How can a nanobody grip a helical surface on which many side chains are only the methyl groups of alanine, set among leucines, lysines and glutamates? That is the chemical problem posed by this site on a helix-turn-helix domain-containing protein from Alcaligenes. All structures and outcomes here are predicted by a model rather than measured, and real binding may differ.

Target sequence: MFTFGQRLKEERERIGLSQADFGALAGVSKVSQINYEKDVRSPDAKYLCALHENKIDTCYLLSGIRAANGPTIADELAGLSDAWEAVDWALAEAKKTLPPEKKRKAAEALYMAVKHGEGEAKPLARLMSKAA

Starting nanobody: QVQLQESGGGLVQPGGSLRLSCAASGSISDALATGWYRQAPGKQREPVAISVLGAYIKYAEPVKGRFTISRDNAQNKVYLQMNSLKPEDTAVYYCWLLDLEDLGLSWGQGTQVTVSS

Structure prediction before any mutation:
């Protein structure tokens, strides 16, 4: 399990910056950056805001979960809408119908199945309750 | 509960082909959706292909034109035909099935695909 400092070092190395150059993005010295990466000291909110403004994944730094993989509300709505359209289109092509409530639940289940394949933690307990 | 078992993985040279098979313990003709995802070592899972009611089919961009999902309702099998394989296709491949009646999601144990010279 990675610590904050380890994730911070990982992100710095991924973008190819030295500790001095990375620290400069957030207005801190090389020594401060080293101490943050070694978990000797924690940075303040201004440091984190500066990293965010420079497009560093601060959600990942703080949580270990990459923001690029975390959905916003807009992303959730778009994904569910796509699943709904897929179900509607497939039903029409298969010449099948479903009651409206079943169609909605099918779209939700399809969306959750797709999210599982994208590396979401096991959604089975949340999605696949034994409601039949 | 539908149980799924993948097979057909193995070692293949770049440019080669494999056909993955996914055997279901029950009828797949009533499945809402079937699909495949893959996971390479040290990477997150990623979707590969999805088939909704056998009519709506979608592929992930990296595999479009090279992979084909299909199924055989009589044999209760789902297939993934993989052509023009590349080293970046190396992963464990998992099939999944979403049942229409109870909306239960099932997946298998995976089959290893390795593409290397």
């Amino acid at each position: 399990m990675f610590t904050f400092g380890q994730r911070l070092k990982e992100e710095r190395e991924r973008i190819g910056l030295s500790q001095a150059d990375f620290g400069a993005l957030a207005g801190v010295s090389k020594v401060s950056q080293i101490n943050y990466e070694k978990d000797v000291r924690s940075p303040d909110a201004k440091y984190l805001c500066a990293l965010h403004e420079n497009k560093i994944d601060t959600c990942y730094l703080l949580s270990g979960i990459r923001a690029a993989n975390g959905p916003t509300i807009a992303d959730e709505l778009a994904g569910l809408s796509d699943a709904w359209e897929a179900v509607d289109w497939a039903l029409a092509e298969a010449k099948k119908t479903l009651p409206p409530e079943k169609k909605r639940k099918a779209a939700e289940a399809l969306y959750m199945a797709v999210k599982h394949g994208e590396g979401e933690a096991k959604p089975l307990a949340r999605l696949m309750s034994k409601a039949a | 509960q539908v149980q799924l078992q993948e097979s057909g993985g193995g070692l293949v040279q770049p440019g080669g082909s494999l056909r993955l098979s996914c055997a279901a313990s029950g009828s797949i003709s009533d499945a809402l959706a079937t699909g495949w995802y893959r996971q390479a070592p040290g990477k997150q899972r990623e979707p590969v292909a999805i088939s909704v009611l056998g009519a709506y089919i979608k592929y992930a961009e990296p595999v479009k034109g090279r992979f084909t999902i299909s199924r055989d309702n009589a044999q209760n099998k789902v297939y993934l035909q993989m052509n023009s394989l590349k080293p970046e296709d190396t992963a464990v491949y998992y099939c999944w099935l979403l049942d229409l009646e109870d909306l239960g999601l099932s997946w298998g144990q995976g089959t290893q695909v390795t593409v290397s010279s």

Residues are numbered sequentially along each chain, without an antibody numbering scheme. Every replacement is in the binder, and residues belong to the binder unless identified as the target's. Each mutant is made from and compared with the reference, the best design so far, beginning with the starting nanobody.

## Mutant 1: aromatics in CDR1 and CDR3

Problem. L32 touches target A106, L98 rests on target A109 and L110, and D102 has no steady partner. What do L32→Y, L98→W and D102→Y do together?

Solution. They cause a large predicted loss and are discarded. The model cannot place the binder confidently. The added rings may crowd the helix, but their separate effects are unknown.

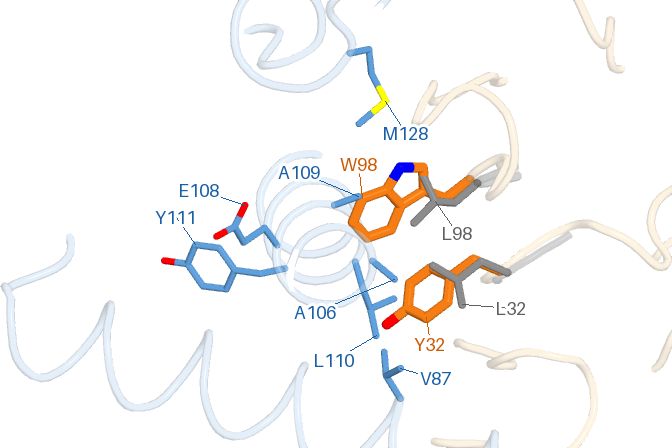
L98→W and L32→Y are overlaid on the reference pose near target A106, A109 and L110, with old side chains gray, new ones orange and target residues blue. The close-ups each come from a single predicted structure, whose polar contacts are dashed; some don't hold up in repeat predictions, and the text doesn't count them.

## Mutant 2: polar groups in CDR2 and CDR3

Problem. L53 meets target A90 and L91, Y56 meets target A86 and W89, and L103 lies along target K105, A106 and A109. What follows from L53→Y, Y56→N and L103→K?

Solution. The predicted loss is large, so the reference stands. No reliable pose emerges. Each replacement could disturb nonpolar packing, and K103 might also repel target K105.

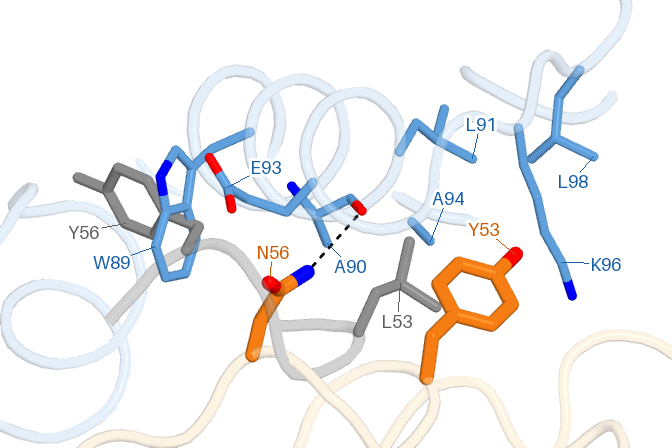
L53→Y and Y56→N are shown with target W89, A90 and L91.

## Mutant 3: small additions in each loop

Problem. A33 grazes target L110, V52 sits against target A90 and L110, and G104 has no lasting contact. How does a mutant with A33→V, V52→I and G104→S fare?

Solution. It shows a predicted loss and is dropped. The binder shifts, and I52 meets target A86 and A90, while V33 and S104 add no contacts. D30 gains a salt bridge to target K96, but positions 50 and 52 both leave target L110, which may outweigh the new interactions.

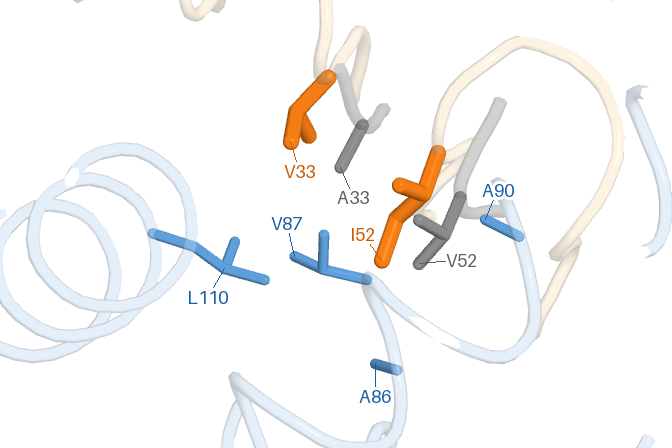
V52→I and A33→V appear beside target A86, A90 and L110.

## Mutant 4: nonpolar exchanges

Problem. A55 touches target E93, while L98 and L103 both contact target A109 and nearby residues. What is the effect of A55→L, L98→M and L103→V?

Solution. A predicted loss leaves the reference unchanged. The pose is uncertain, but since all three positions stay nonpolar, shape is a plausible cause.

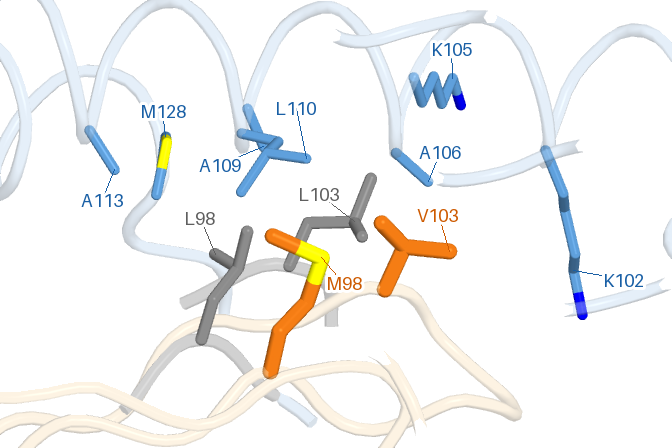
L103→V and L98→M are drawn with target K105, A106, A109 and L110.

## Mutant 5: alanine at 103

Problem. L103 covers target K105, A106 and A109. What happens when L103→A trims it to a methyl group?

Solution. Trimming brings a predicted loss, so leucine stays. A103 only brushes target A109, and the backbone hydrogen bonds from L100 and E101 to target K102 disappear. Leucine probably both covers the helix and steadies its own loop.

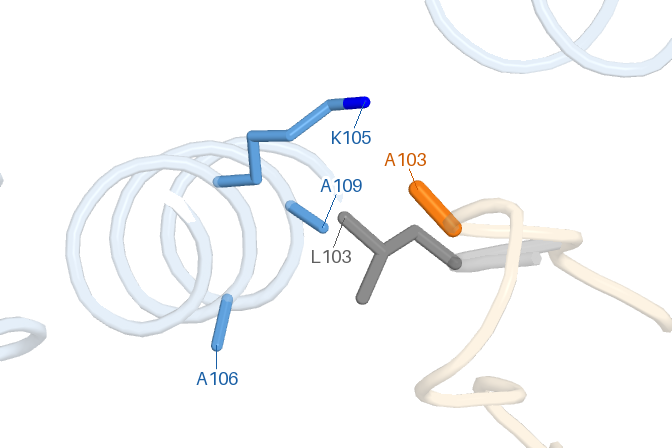
L103→A is shown against target K105, A106 and A109.

## Mutant 6: redistributing bulk

Problem. Y56 contacts target A86 and W89, L98 contacts target A109 and L110, and L105 contacts target A113 and H116. What comes of Y56→L, L98→S and L105→W?

Solution. The combination is a predicted loss and is set aside. Without a dependable pose, the contacts cannot explain why.

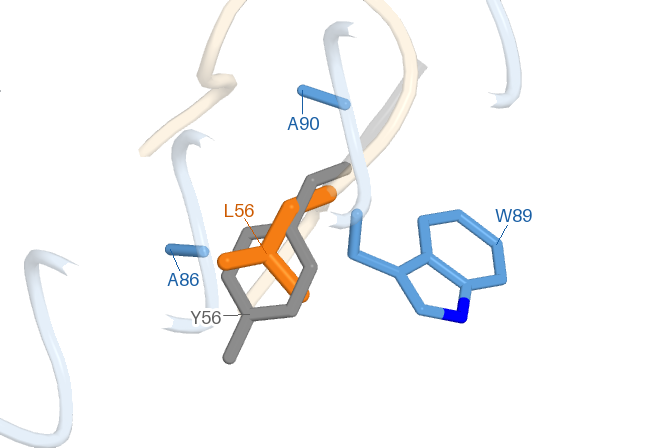
Y56→L is overlaid on the reference pose beside target A86, W89 and A90.

## Mutant 7: phenylalanine at 100

Problem. L100 touches the target's L98, and its backbone hydrogen bonds to target K102. What does L100→F change?

Solution. The result is a predicted loss, and L100 remains. The ring still touches the target's L98, but positions 100 and 101 lose their backbone bonds to target K102, as E46 does to target G117. Accommodating the ring may displace the loop and tilt the binder.

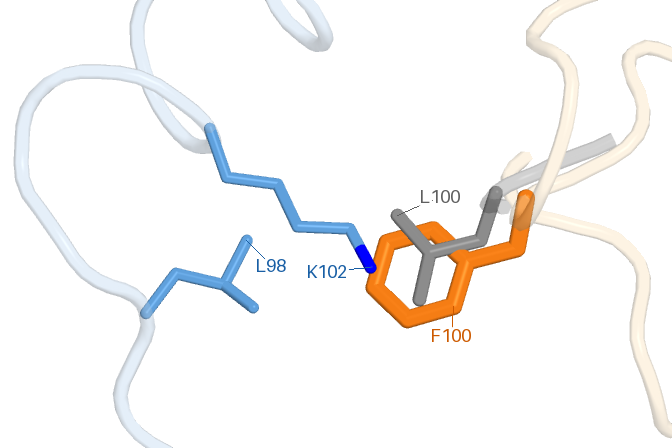
L100→F appears with the target's L98 and K102.

## Mutant 8: valines and a glutamate

Problem. Y56 lies on target A86 and W89, G104 lacks a steady partner, and L105 lies on target A113 and H116. How do Y56→V, G104→V and L105→E perform?

Solution. They give a predicted loss and are not kept. V56 scarcely reaches target W89, V104 finds no partner, and E105 retains only target A113. Framework residues R45 and E46 lose their hydrogen bonds to target H116 and G117. Reduced packing at both ends of the site may be responsible.

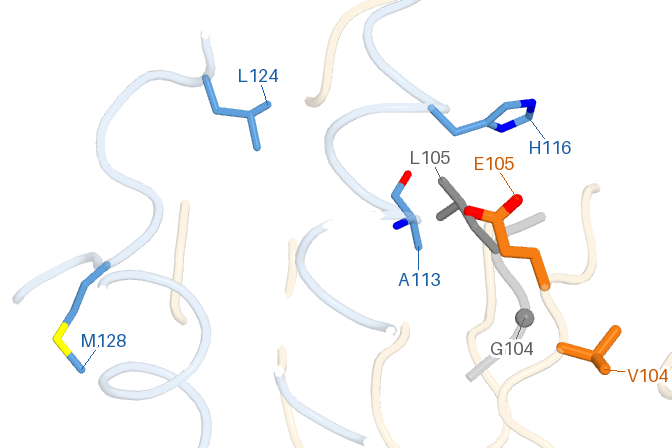
L105→E and G104→V are shown near target A113 and H116.

## Mutant 9: positions 52, 53 and 105

Problem. V52 and L53 share target A90 and reach target L110 and L91 respectively, while L105 meets target A113 and H116. What results from V52→T, L53→M and L105→V?

Solution. The reference stays, as this mutant suffers a large predicted loss. Its placement is unresolved. Burying threonine's hydroxyl could be costly, as could reshaping either leucine.

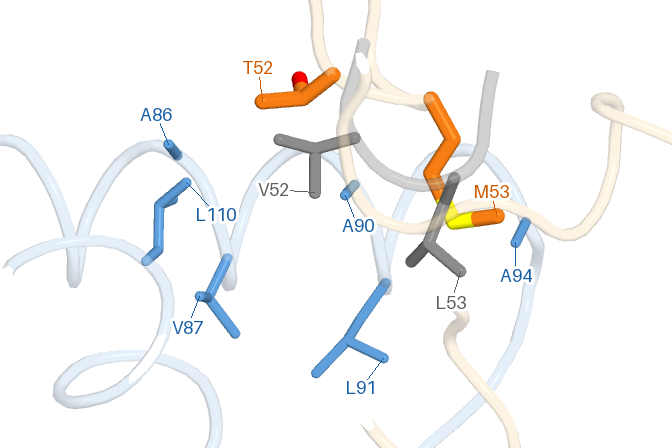
L53→M and V52→T are drawn with target A90, L91 and L110.

## Mutant 10: phenylalanine at 98

Problem. The binder's L98 presses against target A109 and L110. How does L98→F fare alone?

Solution. This one replacement produces a large predicted loss and is rejected. The model finds no convincing pose. Phenylalanine is hydrophobic too, so its broad, rigid ring is the likely obstacle.

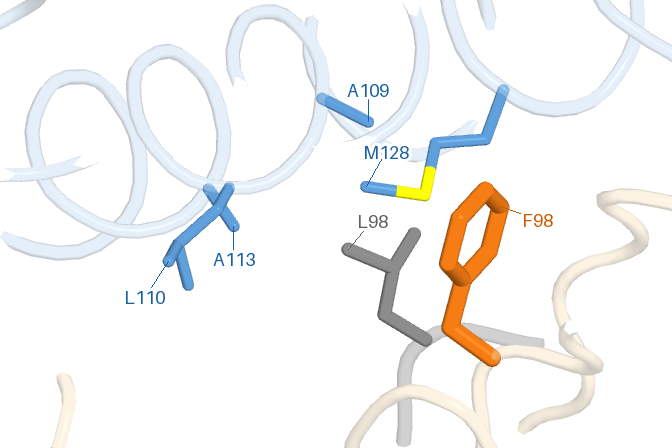
L98→F appears beside target A109, L110, A113 and M128.

## Mutant 11: aspartate at 103

Problem. L103 touches target A106 and A109 as well as the positively charged target K105. What does L103→D do?

Solution. Leucine is retained, because aspartate brings a predicted loss. D103 makes no steady contact, and the backbone bond between E46 and target G117 goes. The position seems to use lysine's hydrocarbon stem and the alanines, poor partners for a short, charged group.

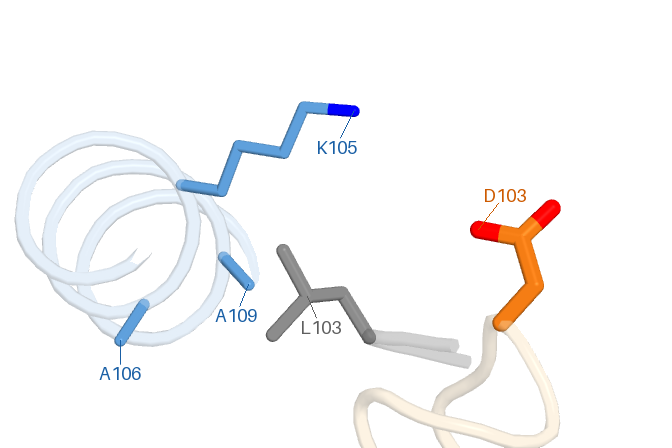
L103→D is shown with target K105, A106 and A109.

## Mutant 12: isoleucine at 52

Problem. V52 contacts target A90 and L110. What does V52→I do by itself?

Solution. The prediction is essentially unchanged, and the reference keeps valine. I52 adds target A86 to its partners, but the binder shifts, taking I50 off target L110 and L105 off target H116. These effects may cancel. The loss in mutant 3 therefore probably involves its other replacements.

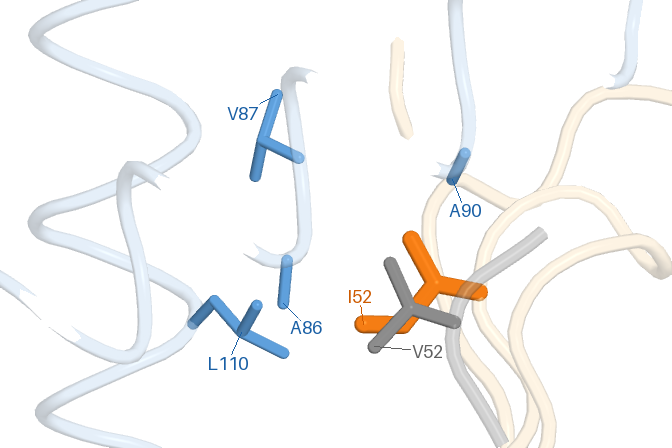
V52→I is drawn among target A86, V87, A90 and L110.

## Mutant 13: positive charges and an isomer

Problem. S29 skims target K96, L53 meets target A90 and L91, and L98 meets target A109 and L110. What follows from S29→R, L53→I and L98→K?

Solution. A large predicted loss rules out this set. No trustworthy pose is available. Lysine's charge on a nonpolar patch is a reasonable suspect, though the other replacements may contribute.

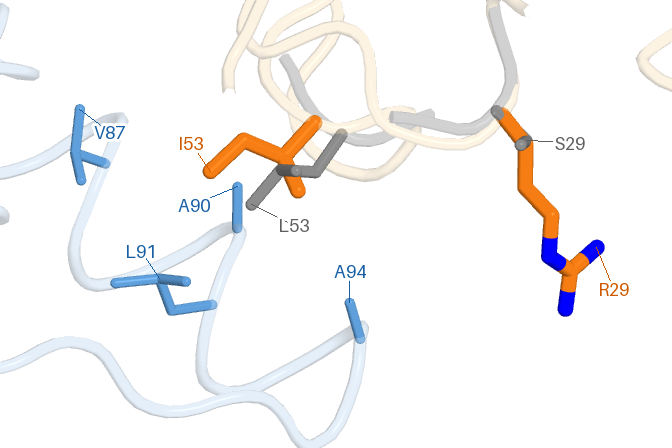
L53→I and S29→R are overlaid on the reference pose with target V87, A90, L91 and A94.

## Mutant 14: tyrosine at 103

Problem. L103 spans target K105, A106 and A109. How does L103→Y, with its ring and hydroxyl, compare?

Solution. It registers a predicted loss and is not adopted. Y103 keeps those contacts and hydrogen bonds to the backbone of target K102, but L100 and E101 lose their bonds to that lysine. Taken with alanine and aspartate, this suggests that leucine's size and nonpolar character both matter.

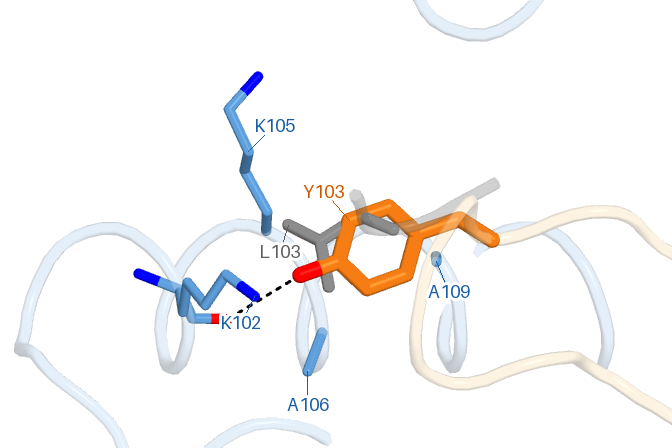
L103→Y appears with target K102, K105, A106 and A109.

## Mutant 15: tryptophan at 98

Problem. The binder's L98 sits on target A109 and L110. What does L98→W do without its companions from mutant 1?

Solution. Again the predicted loss is large, and the reference holds. As with phenylalanine, the binder cannot be placed reliably, suggesting too little room for a ring. This replacement could alone account for mutant 1.

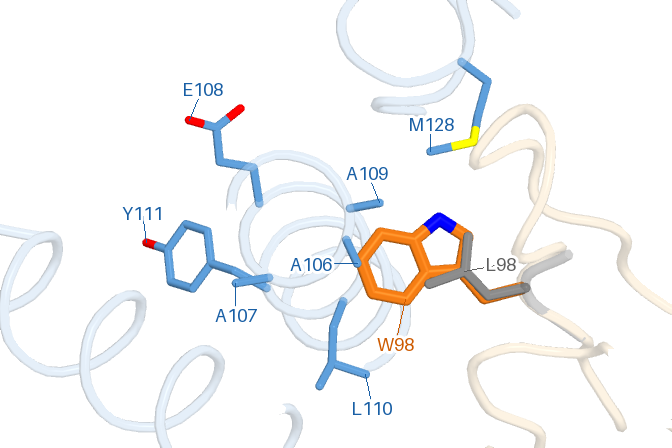
L98→W is overlaid on the reference pose near target A106, A109 and L110.

## Mutant 16: positions 32, 55 and 58

Problem. L32 touches target A106, A55 touches target E93, and K58 has no stable contact. What do L32→F, A55→V and K58→R yield?

Solution. They yield a predicted gain, and this mutant becomes the reference. In a shifted pose, F32 adds target V87, V55 adds target W89 and A90, and R58 touches target A131 and hydrogen bonds to the backbone of target K130. Y37 gains a hydrogen bond to target H116, and I50 moves from target L110 to target M128, although L103 and L105 give up some packing. Fuller coverage of nonpolar surface may explain the gain, but no single replacement can be credited.

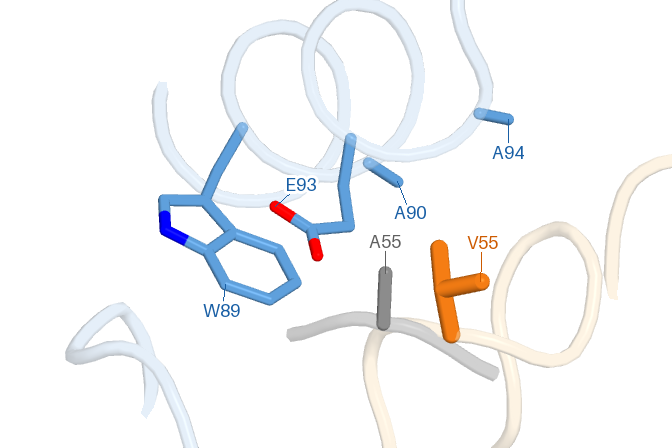
A55→V is shown beside target W89, A90, E93 and A94.

## Mutant 17: tyrosine at 53

Problem. In the new reference, L53 nestles among target A90, L91, A94 and K96. What is the effect of L53→Y?

Solution. Tyrosine incurs a large predicted loss, so L53 stays. Y53 keeps the other partners but loses target A94, while V55 leaves target W89. The ring may fit this recess poorly, though such modest contact changes hardly explain the size of the loss.

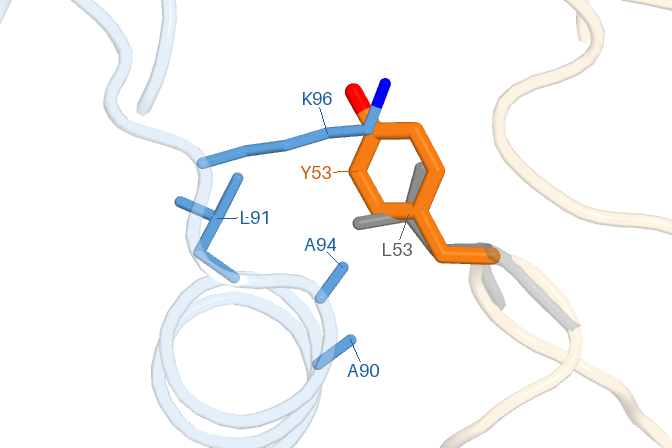
L53→Y is drawn with target A90, L91, A94 and K96.

## Mutant 18: isoleucine at 98

Problem. The binder's L98 now rests only on target A109. What happens when L98→I moves its branch point toward the backbone?

Solution. A predicted gain makes this mutant the reference. I98 reaches both target A109 and L110, and L105 picks up target M112. Isoleucine probably matches the helix more closely without the bulk of a ring.

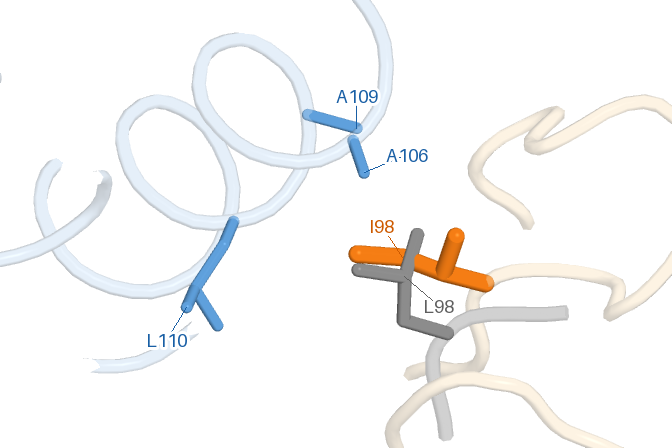
L98→I appears against target A106, A109 and L110.

## What the target asks of a binder

The best design overall is mutant 18, carrying L32→F, A55→V, K58→R and L98→I. It represents a large predicted gain over the start, with moderate confidence in the modelled interface.

Final nanobody: QVQLQESGGGLVQPGGSLRLSCAASGSISDAFATGWYRQAPGKQREPVAISVLGVYIRYAEPVKGRFTISRDNAQNKVYLQMNSLKPEDTAVYYCWLIDLEDLGLSWGQGTQVTVSS

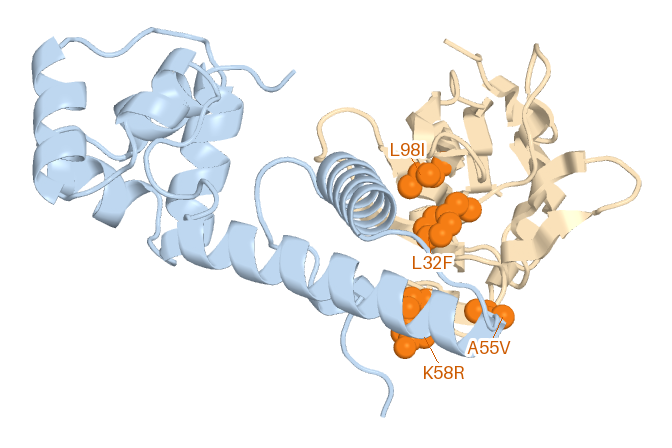
The whole complex shows the target in pale blue and the binder in pale orange, with side chains that differ from the start as orange spheres.

The predictions favor closely fitted nonpolar side chains over the target's alanine-rich helices. In CDR3, that means isoleucine at 98 against target A109 and L110, leucine at 103 along target K102, K105 and A106, and leucine over phenylalanine at 100. In CDR2, they favor leucine at 53 and accept valine or isoleucine at 52. F32, V55 and R58 are supported only as a group, with R58 ending up against target L127. Y56 and L105 supply further packing, though neither is tested alone.

Around this core, W96 covers target L110 and A113, framework residues Y37, R45, E46 and W107 hold the region of target H116 and G117, and the backbone of E101 bonds to target K102. The predictions favor preserving these hydrogen bonds and avoiding aromatic rings at 53, 98, 100 and 103, as well as a very small or acidic residue at 103.